Biochemist: The target is a DUF317 domain-containing protein from Streptomyces.

Target sequence: MALNAAQPGFATTVEALRLRSWKLGAGQPMEVIDQFTDTDFTHIVDDRADVHVSSRDGRFYLGYFPDGRPGGADEDWVTGEGWVIAVTGTADVPGYRMAFGTDTPAEIVAAVVARIMATSRPL

Starting nanobody: EVQLVESGGGLVQAGGSLRLFCAASGFTFSNGTAAWLRQAPGKRREWVALIFGSDFTLYADSVKDRFTISRDNAKNTVSLQMNSLKPEDTAIYFCARQDYDGDYLWGQGTQVTVSS

Backbone model:
Amino acid sequence: MALNAAQPGFATTVEALRLRSWKLGAGQPMEVIDQFTDTDFTHIVDDRADVHVSSRDGRFYLGYFPDGRPGGADEDWVTGEGWVIAVTGTADVPGYRMAFGTDTPAEIVAAVVARIMATSRPL
Amino acid sequence: EVQLVESGGGLVQAGGSLRLFCAASGFTFSNGTAAWLRQAPGKRREWVALIFGSDFTLYADSVKDRFTISRDNAKNTVSLQMNSLKPEDTAIYFCARQDYDGDYLWGQGTQVTVSS
């Protein structure tokens, strides 16, 4: 369907896309990590400052790898996986997993975590 | 008293295999997290393998497809099968769990030495 380009509304839509300020910068990883209290989660932190957060019920995992996973190629480490999130499955339904690059803004990762947590419920 | 004891280390030729064991006393491994870390000479201690829940595992890229972490809840152990070993795998290997209370659970480690 062809758009009518004669009106400010059409030009405004195209201009709005061009004028968007996209969030950039890795930000502060503690915006994500601080959400996990010791009551319900365990933490493992190694000398690389790689962080592994796990729920005590065995259902949720978050890994933060500021330089990507150990042992990758140098160029891959600049753009490799900086975040890994997993939710384990049940006997009937498979779990899922996702990863984000090291330069993904922490506030975006935090929003994903918050959405995942909102899908959980007490048994 | 809570303890983790690593075992199974030794001297092995490149290309060989070893299996490490982590036995716990004073607490039970559950579906929570257990990890293997290693510290090579002159290097920082870094994680190499992690097991979480019933079936989630994650590996450092340097050991992926060569190492396998597994858990035996009946024996209260976590193990690390190491295949196709390389000289750069030479390190002290630690089984670890750490919570934010500042408690830090690992043993003295087990030495793995891979000769060329």

Structural biologist: All structures and effects on binding here are computed rather than measured.

Biochemist: Numbering sequentially, the binder's Y59 in CDR2 makes a backbone hydrogen bond to target R69. After Y59->N, how well does it bind?

Structural biologist: Probably far less well, with no reliable pose. A backbone bond needs no particular side chain, so the contacts don't explain this.

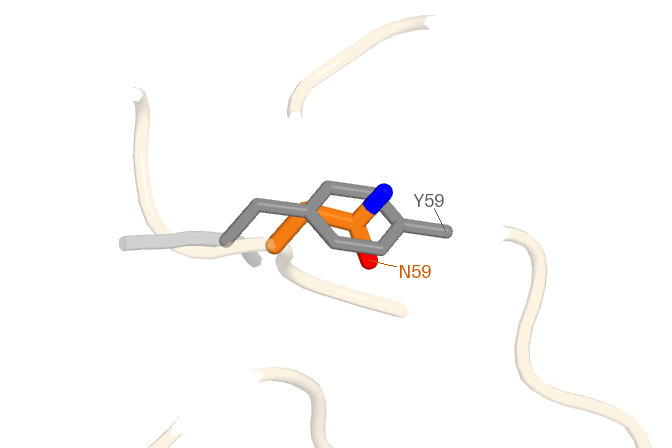
Y59->N, with no target residue near enough to draw; close-ups show old side chains gray, new ones orange and target residues blue. Each close-up shows one of several predicted models, with close polar atoms joined by dashes; the discussion ignores those that don't recur across predictions.

Biochemist: Neighboring L58 rests against target Y61, F65 and R69. Is binding gained or reduced with L58->I?

Structural biologist: Sharply reduced, the prediction says, and no pose is dependable. Isoleucine branches closer to the backbone and may fit this largely aromatic patch poorly.

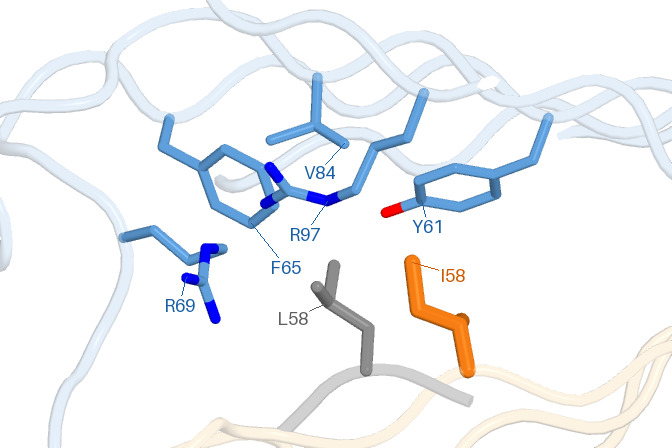
L58->I with target Y61, F65 and R69.

Biochemist: The binder's F52 covers target S54, G58 through Y61, and T88; in CDR3, R97 grazes target I44 and D99 grazes target R56. Following F52->R, R97->K and D99->N, how does binding compare?

Structural biologist: It is predicted to be far worse, with placement uncertain. Burying a charge at 52 could be costly, though no replacement is isolated.

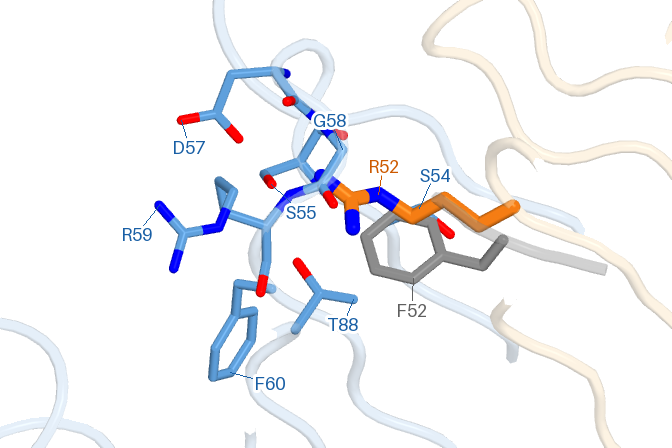
F52->R, overlaid on the earlier pose, with target S54, G58 and F60.

Biochemist: CDR1's T33 touches target I44 and hydrogen-bonds to S54, while binder L50 meets target H52 and Y61. Would T33->L, L50->F and F52->E give a firmer hold?

Structural biologist: No, a much weaker predicted hold, without a credible pose. Losing the hydroxyl or burying a carboxylate might contribute.

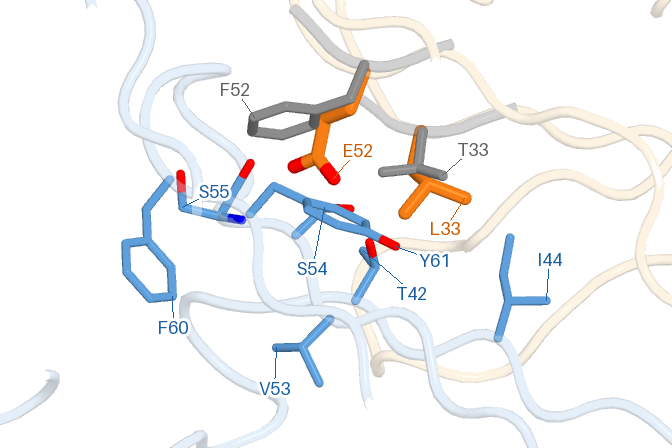
F52->E and T33->L, overlaid on the earlier pose, with target I44, S54 and Y61.

Biochemist: Explain what F52->I, L58->I and Y100->L do; CDR3's Y100 has no lasting target contact.

Structural biologist: They severely impair predicted binding and leave the pose unresolved. L58->I does that alone, so the others can't be judged.

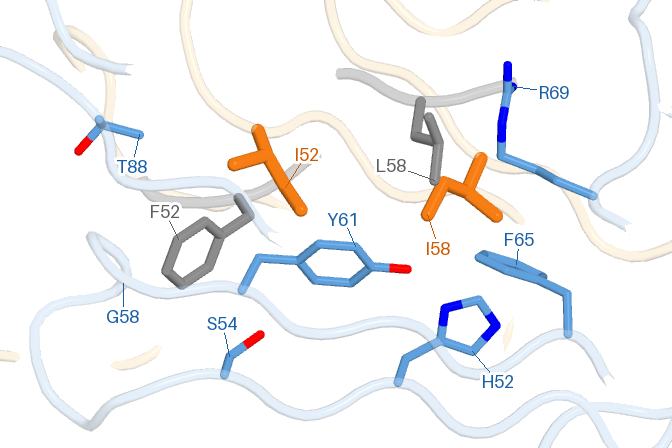
F52->I and L58->I with target H52, Y61 and F65.

Biochemist: And after Y100->R alone, how well does it bind?

Structural biologist: Probably far less well, with no settled pose. Contacts offer no explanation; perhaps the tyrosine supports the loop's shape.

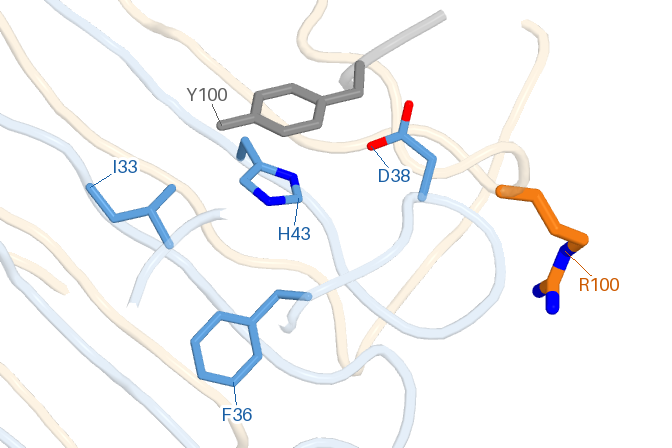
Y100->R, overlaid on the earlier pose, with target F36, D38 and H43.

Biochemist: The binder's F56 lies against target Y61 and A86. Is binding gained or reduced with F56->E, L58->G and Y100->W?

Structural biologist: Greatly reduced in the prediction, and placement is unreliable. Stripping hydrophobic side chains from around target Y61 is a plausible cause.

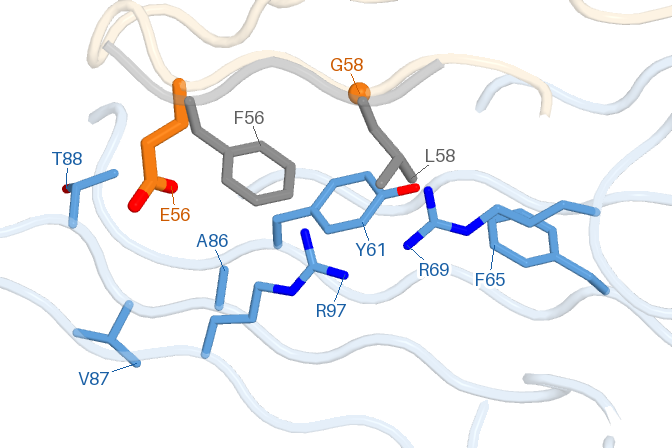
F56->E and L58->G, overlaid on the earlier pose, with target Y61, F65 and A86.

Biochemist: CDR1's F29 and G32 have no persistent target contacts. Following F29->S, G32->R and Y59->Q, how does the mutant compare?

Structural biologist: It is predicted to bind better, becoming the best design so far. The pose shifts: binder R32 meets target D57, a favorable charge match, while Q59 only brushes target R69 and S29 stays clear. Binder F52 and F56 reach target A86 and V84 respectively, although some framework contacts go. No single replacement can take the credit.

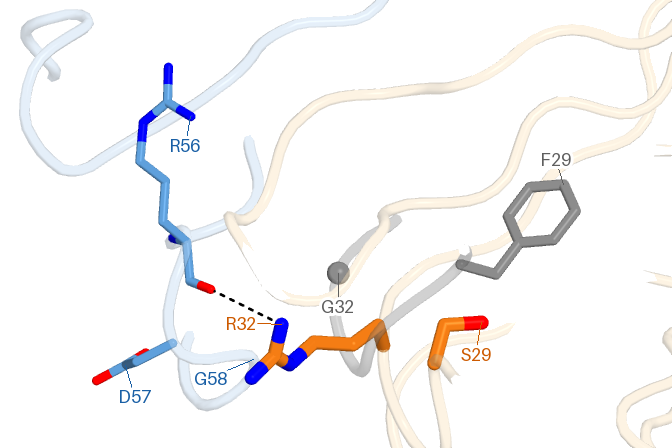
G32->R and F29->S with target R56, D57 and G58.

Biochemist: In that design, binder G53 grazes target T88, Y100 grazes target R56, and Y104 touches target T42 and I44 and hydrogen-bonds to S54. Would G53->W, Y100->F and Y104->Q hold more firmly?

Structural biologist: No, far less firmly by prediction, with no trustworthy pose. Crowding at 53 or losing the ring at 104 could be responsible.

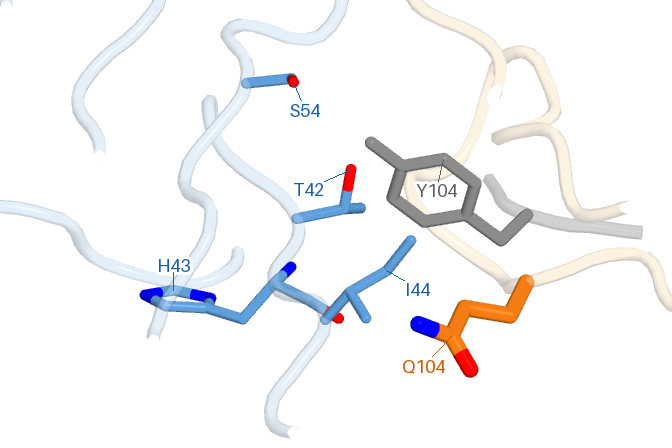
Y104->Q, overlaid on the earlier pose, with target T42, I44 and S54.

Biochemist: Explain what R32->G, L50->F and F52->I do. R32 touches target D57, L50 target H52 and Y61, and F52 target G58 through Y61, A86 and T88.

Structural biologist: They enhance predicted binding and are carried forward. Binder F50 adds target I44 to leucine's contacts, I52 keeps only Y61, and G32 skims G58. Binder F56 trades target Y61 and V84 for Y96, and T33 loses its bond to target S54. A larger residue at 50 may complement a smaller one at 52, though neither is isolated.

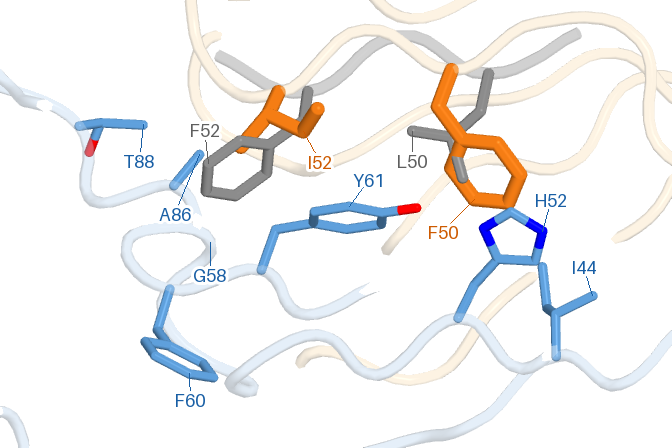
F52->I and L50->F with target I44, H52 and Y61.

Biochemist: Binder N31 and G32 now skim target G58, and Y104 still contacts target T42, I44 and S54. After N31->K, G32->D and Y104->F, how is binding?

Structural biologist: Probably much poorer, with the pose in doubt. Phenylalanine cannot hydrogen-bond to target S54, but the new CDR1 charges may also matter.

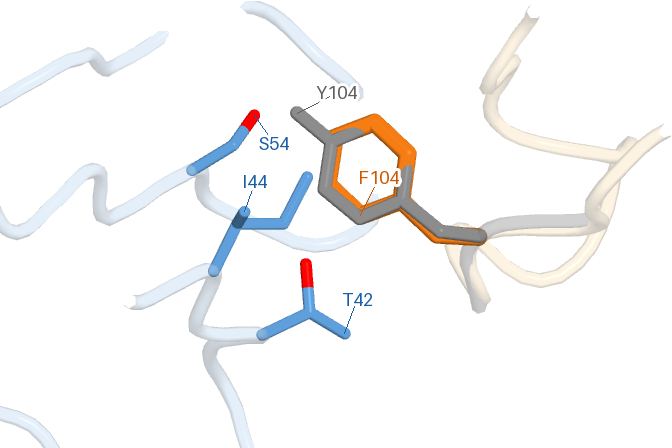
Y104->F with target T42, I44 and S54.

Biochemist: Is binding gained or reduced with Y104->S alone?

Structural biologist: Heavily reduced, as modelled, with no convincing pose. Serine keeps a hydroxyl but presumably lacks the reach and packing surface of tyrosine.

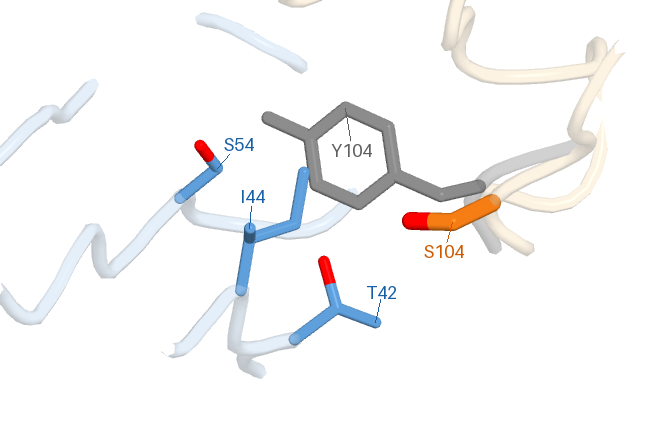
Y104->S, overlaid on the earlier pose, with target T42, I44 and S54.

Biochemist: Binder F50 sits against target I44, H52 and Y61. Following F50->R, how does binding compare with the best design so far?

Structural biologist: It is computed to be far worse, without a dependable placement. This largely nonpolar patch probably accommodates charge badly.

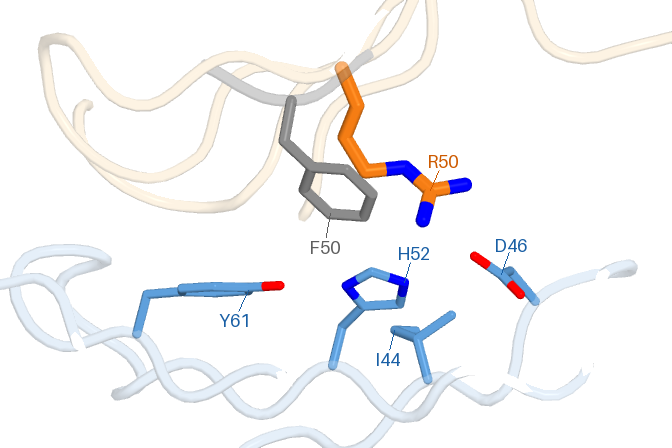
F50->R with target I44, D46, H52 and Y61.

Biochemist: Would F50->Y hold more firmly?

Structural biologist: No, less firmly in the prediction. Tyrosine keeps target H52 and Y61 but loses I44, suggesting its hydroxyl displaces the ring.

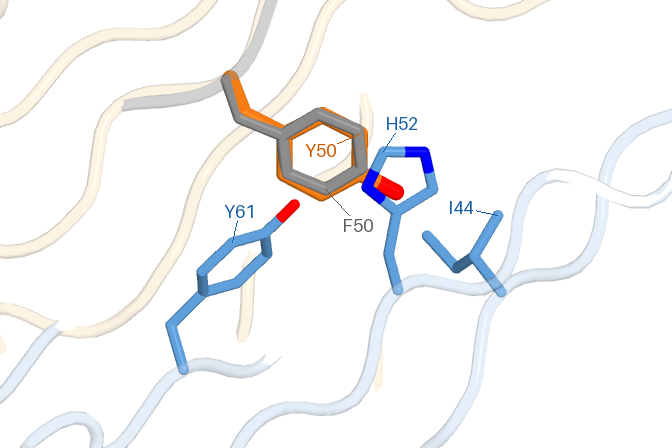
F50->Y with target I44, H52 and Y61.

Biochemist: Explain what F50->Q does.

Structural biologist: It greatly impairs predicted binding. Glutamine retains only target Y61, and binder W47 loses its packing and hydrogen bond with target D50. A hydrophobic residue at 50 seems to support neighboring contacts too.

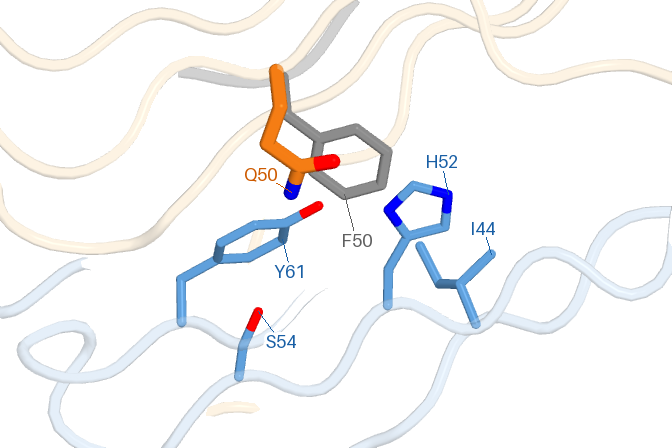
F50->Q with target I44, H52 and Y61.

Biochemist: Back at binder Y104, beside target T42, I44 and S54, how is binding after Y104->K?

Structural biologist: Probably far weaker, with no reliable pose. Lysine has length, but its flexible, charged chain likely cannot replace a flat ring.

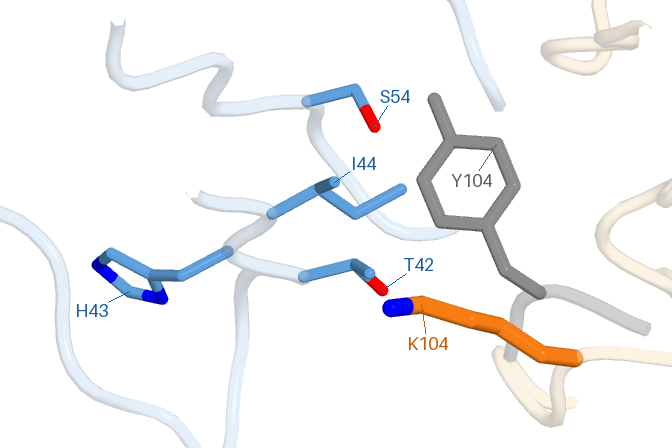
Y104->K with target T42, I44 and S54.

Biochemist: Binder I52 shares target Y61 with F50, and D55 hydrogen-bonds to target G89's backbone. Is binding gained or reduced with F50->P, I52->V and D55->T?

Structural biologist: Strongly reduced, computationally, and the pose is uncertain. Proline removes the ring and could distort the strand, though the other replacements may contribute.

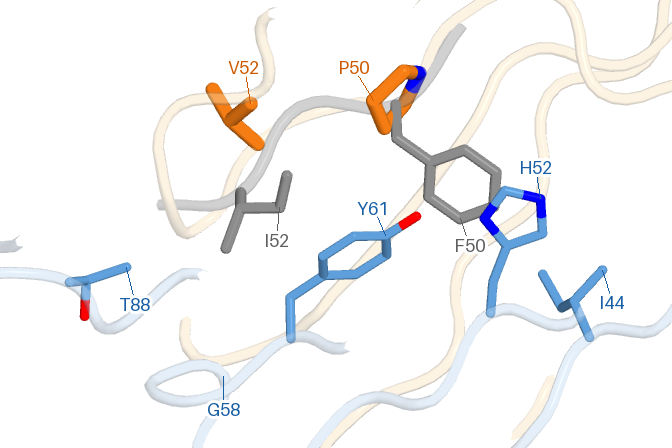
F50->P and I52->V, overlaid on the earlier pose, with target I44, H52 and Y61.

Biochemist: CDR3's G102 makes a backbone hydrogen bond to target T42. Following I52->V, G102->W and Y104->W, how does the mutant compare?

Structural biologist: Predicted binding is far worse, with no credible placement. The tryptophans may crowd the loop against the target, but their effects can't be separated from valine's.

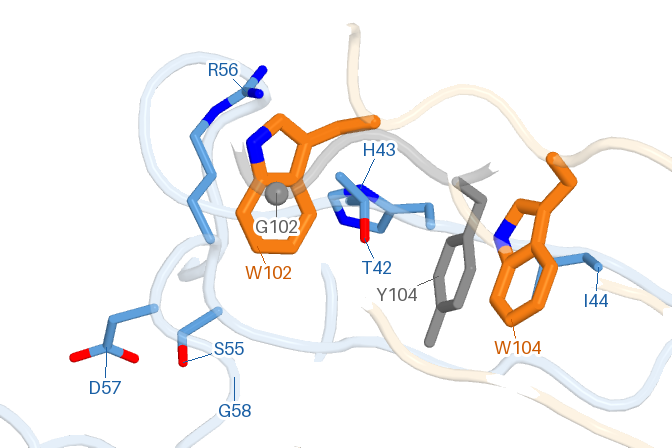
Y104->W and G102->W with target T42, I44 and R56.

Biochemist: CDR3's D101 makes a backbone hydrogen bond to target R56. Would D101->Y hold more firmly?

Structural biologist: Yes, the prediction says, and it is kept. The backbone bond persists, while binder E46, W47 and D61 gain contacts with target R48, R69 and G72 respectively. The tyrosine side chain adds no contact itself, so the benefit may be indirect.

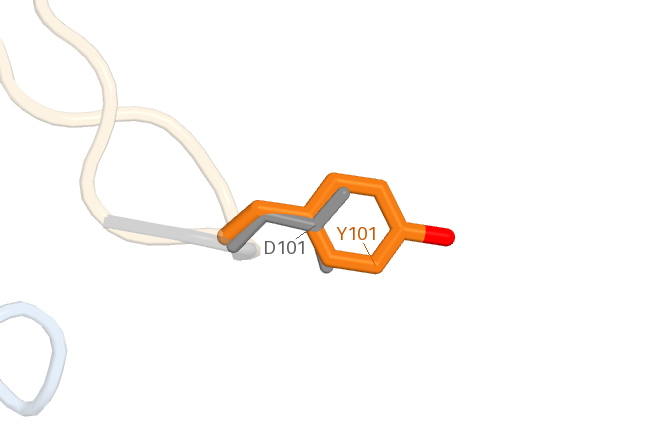
D101->Y, with no target residue near enough to draw.

Biochemist: Which design is best overall?

Structural biologist: That one, carrying F29->S, L50->F, F52->I, Y59->Q and D101->Y. It has a confident modelled interface and is predicted to bind far better than the start.

Final sequence: EVQLVESGGGLVQAGGSLRLFCAASGFTSSNGTAAWLRQAPGKRREWVAFIIGSDFTLQADSVKDRFTISRDNAKNTVSLQMNSLKPEDTAIYFCARQDYYGDYLWGQGTQVTVSS

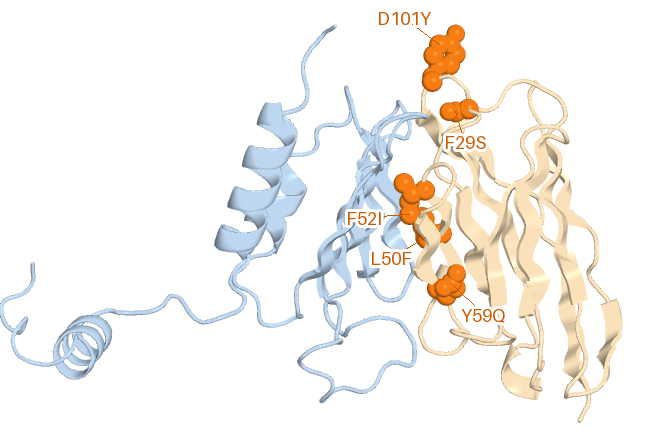
The final complex, target pale blue and binder pale orange, with side chains changed from the start as orange spheres.

Biochemist: What does this target want from a binder?

Structural biologist: The predictions favor hydrophobic cover over target I44, H52, Y61 and F65: phenylalanine at binder position 50, paired with isoleucine at 52, and leucine at 58. Binder F56 extends that cover toward target A86 and Y96. At 104 they favor tyrosine, whose ring packs against target T42 and I44 while its hydroxyl can bond to S54.

Polar contacts surround this core. Binder R45 and W47 hydrogen-bond to target D46, D47 and D50, binder 59, 61 and 62 make backbone bonds to target R69 and P70, and binder D103 forms a salt bridge with target R56. These framework and CDR3 contacts are mostly untested by replacement.

The predictions argue against polar or charged residues at 50, isoleucine at 58, and serine or lysine at 104. Asparagine at 59 and arginine at 100 also fare badly, so even side chains with little direct contact need care.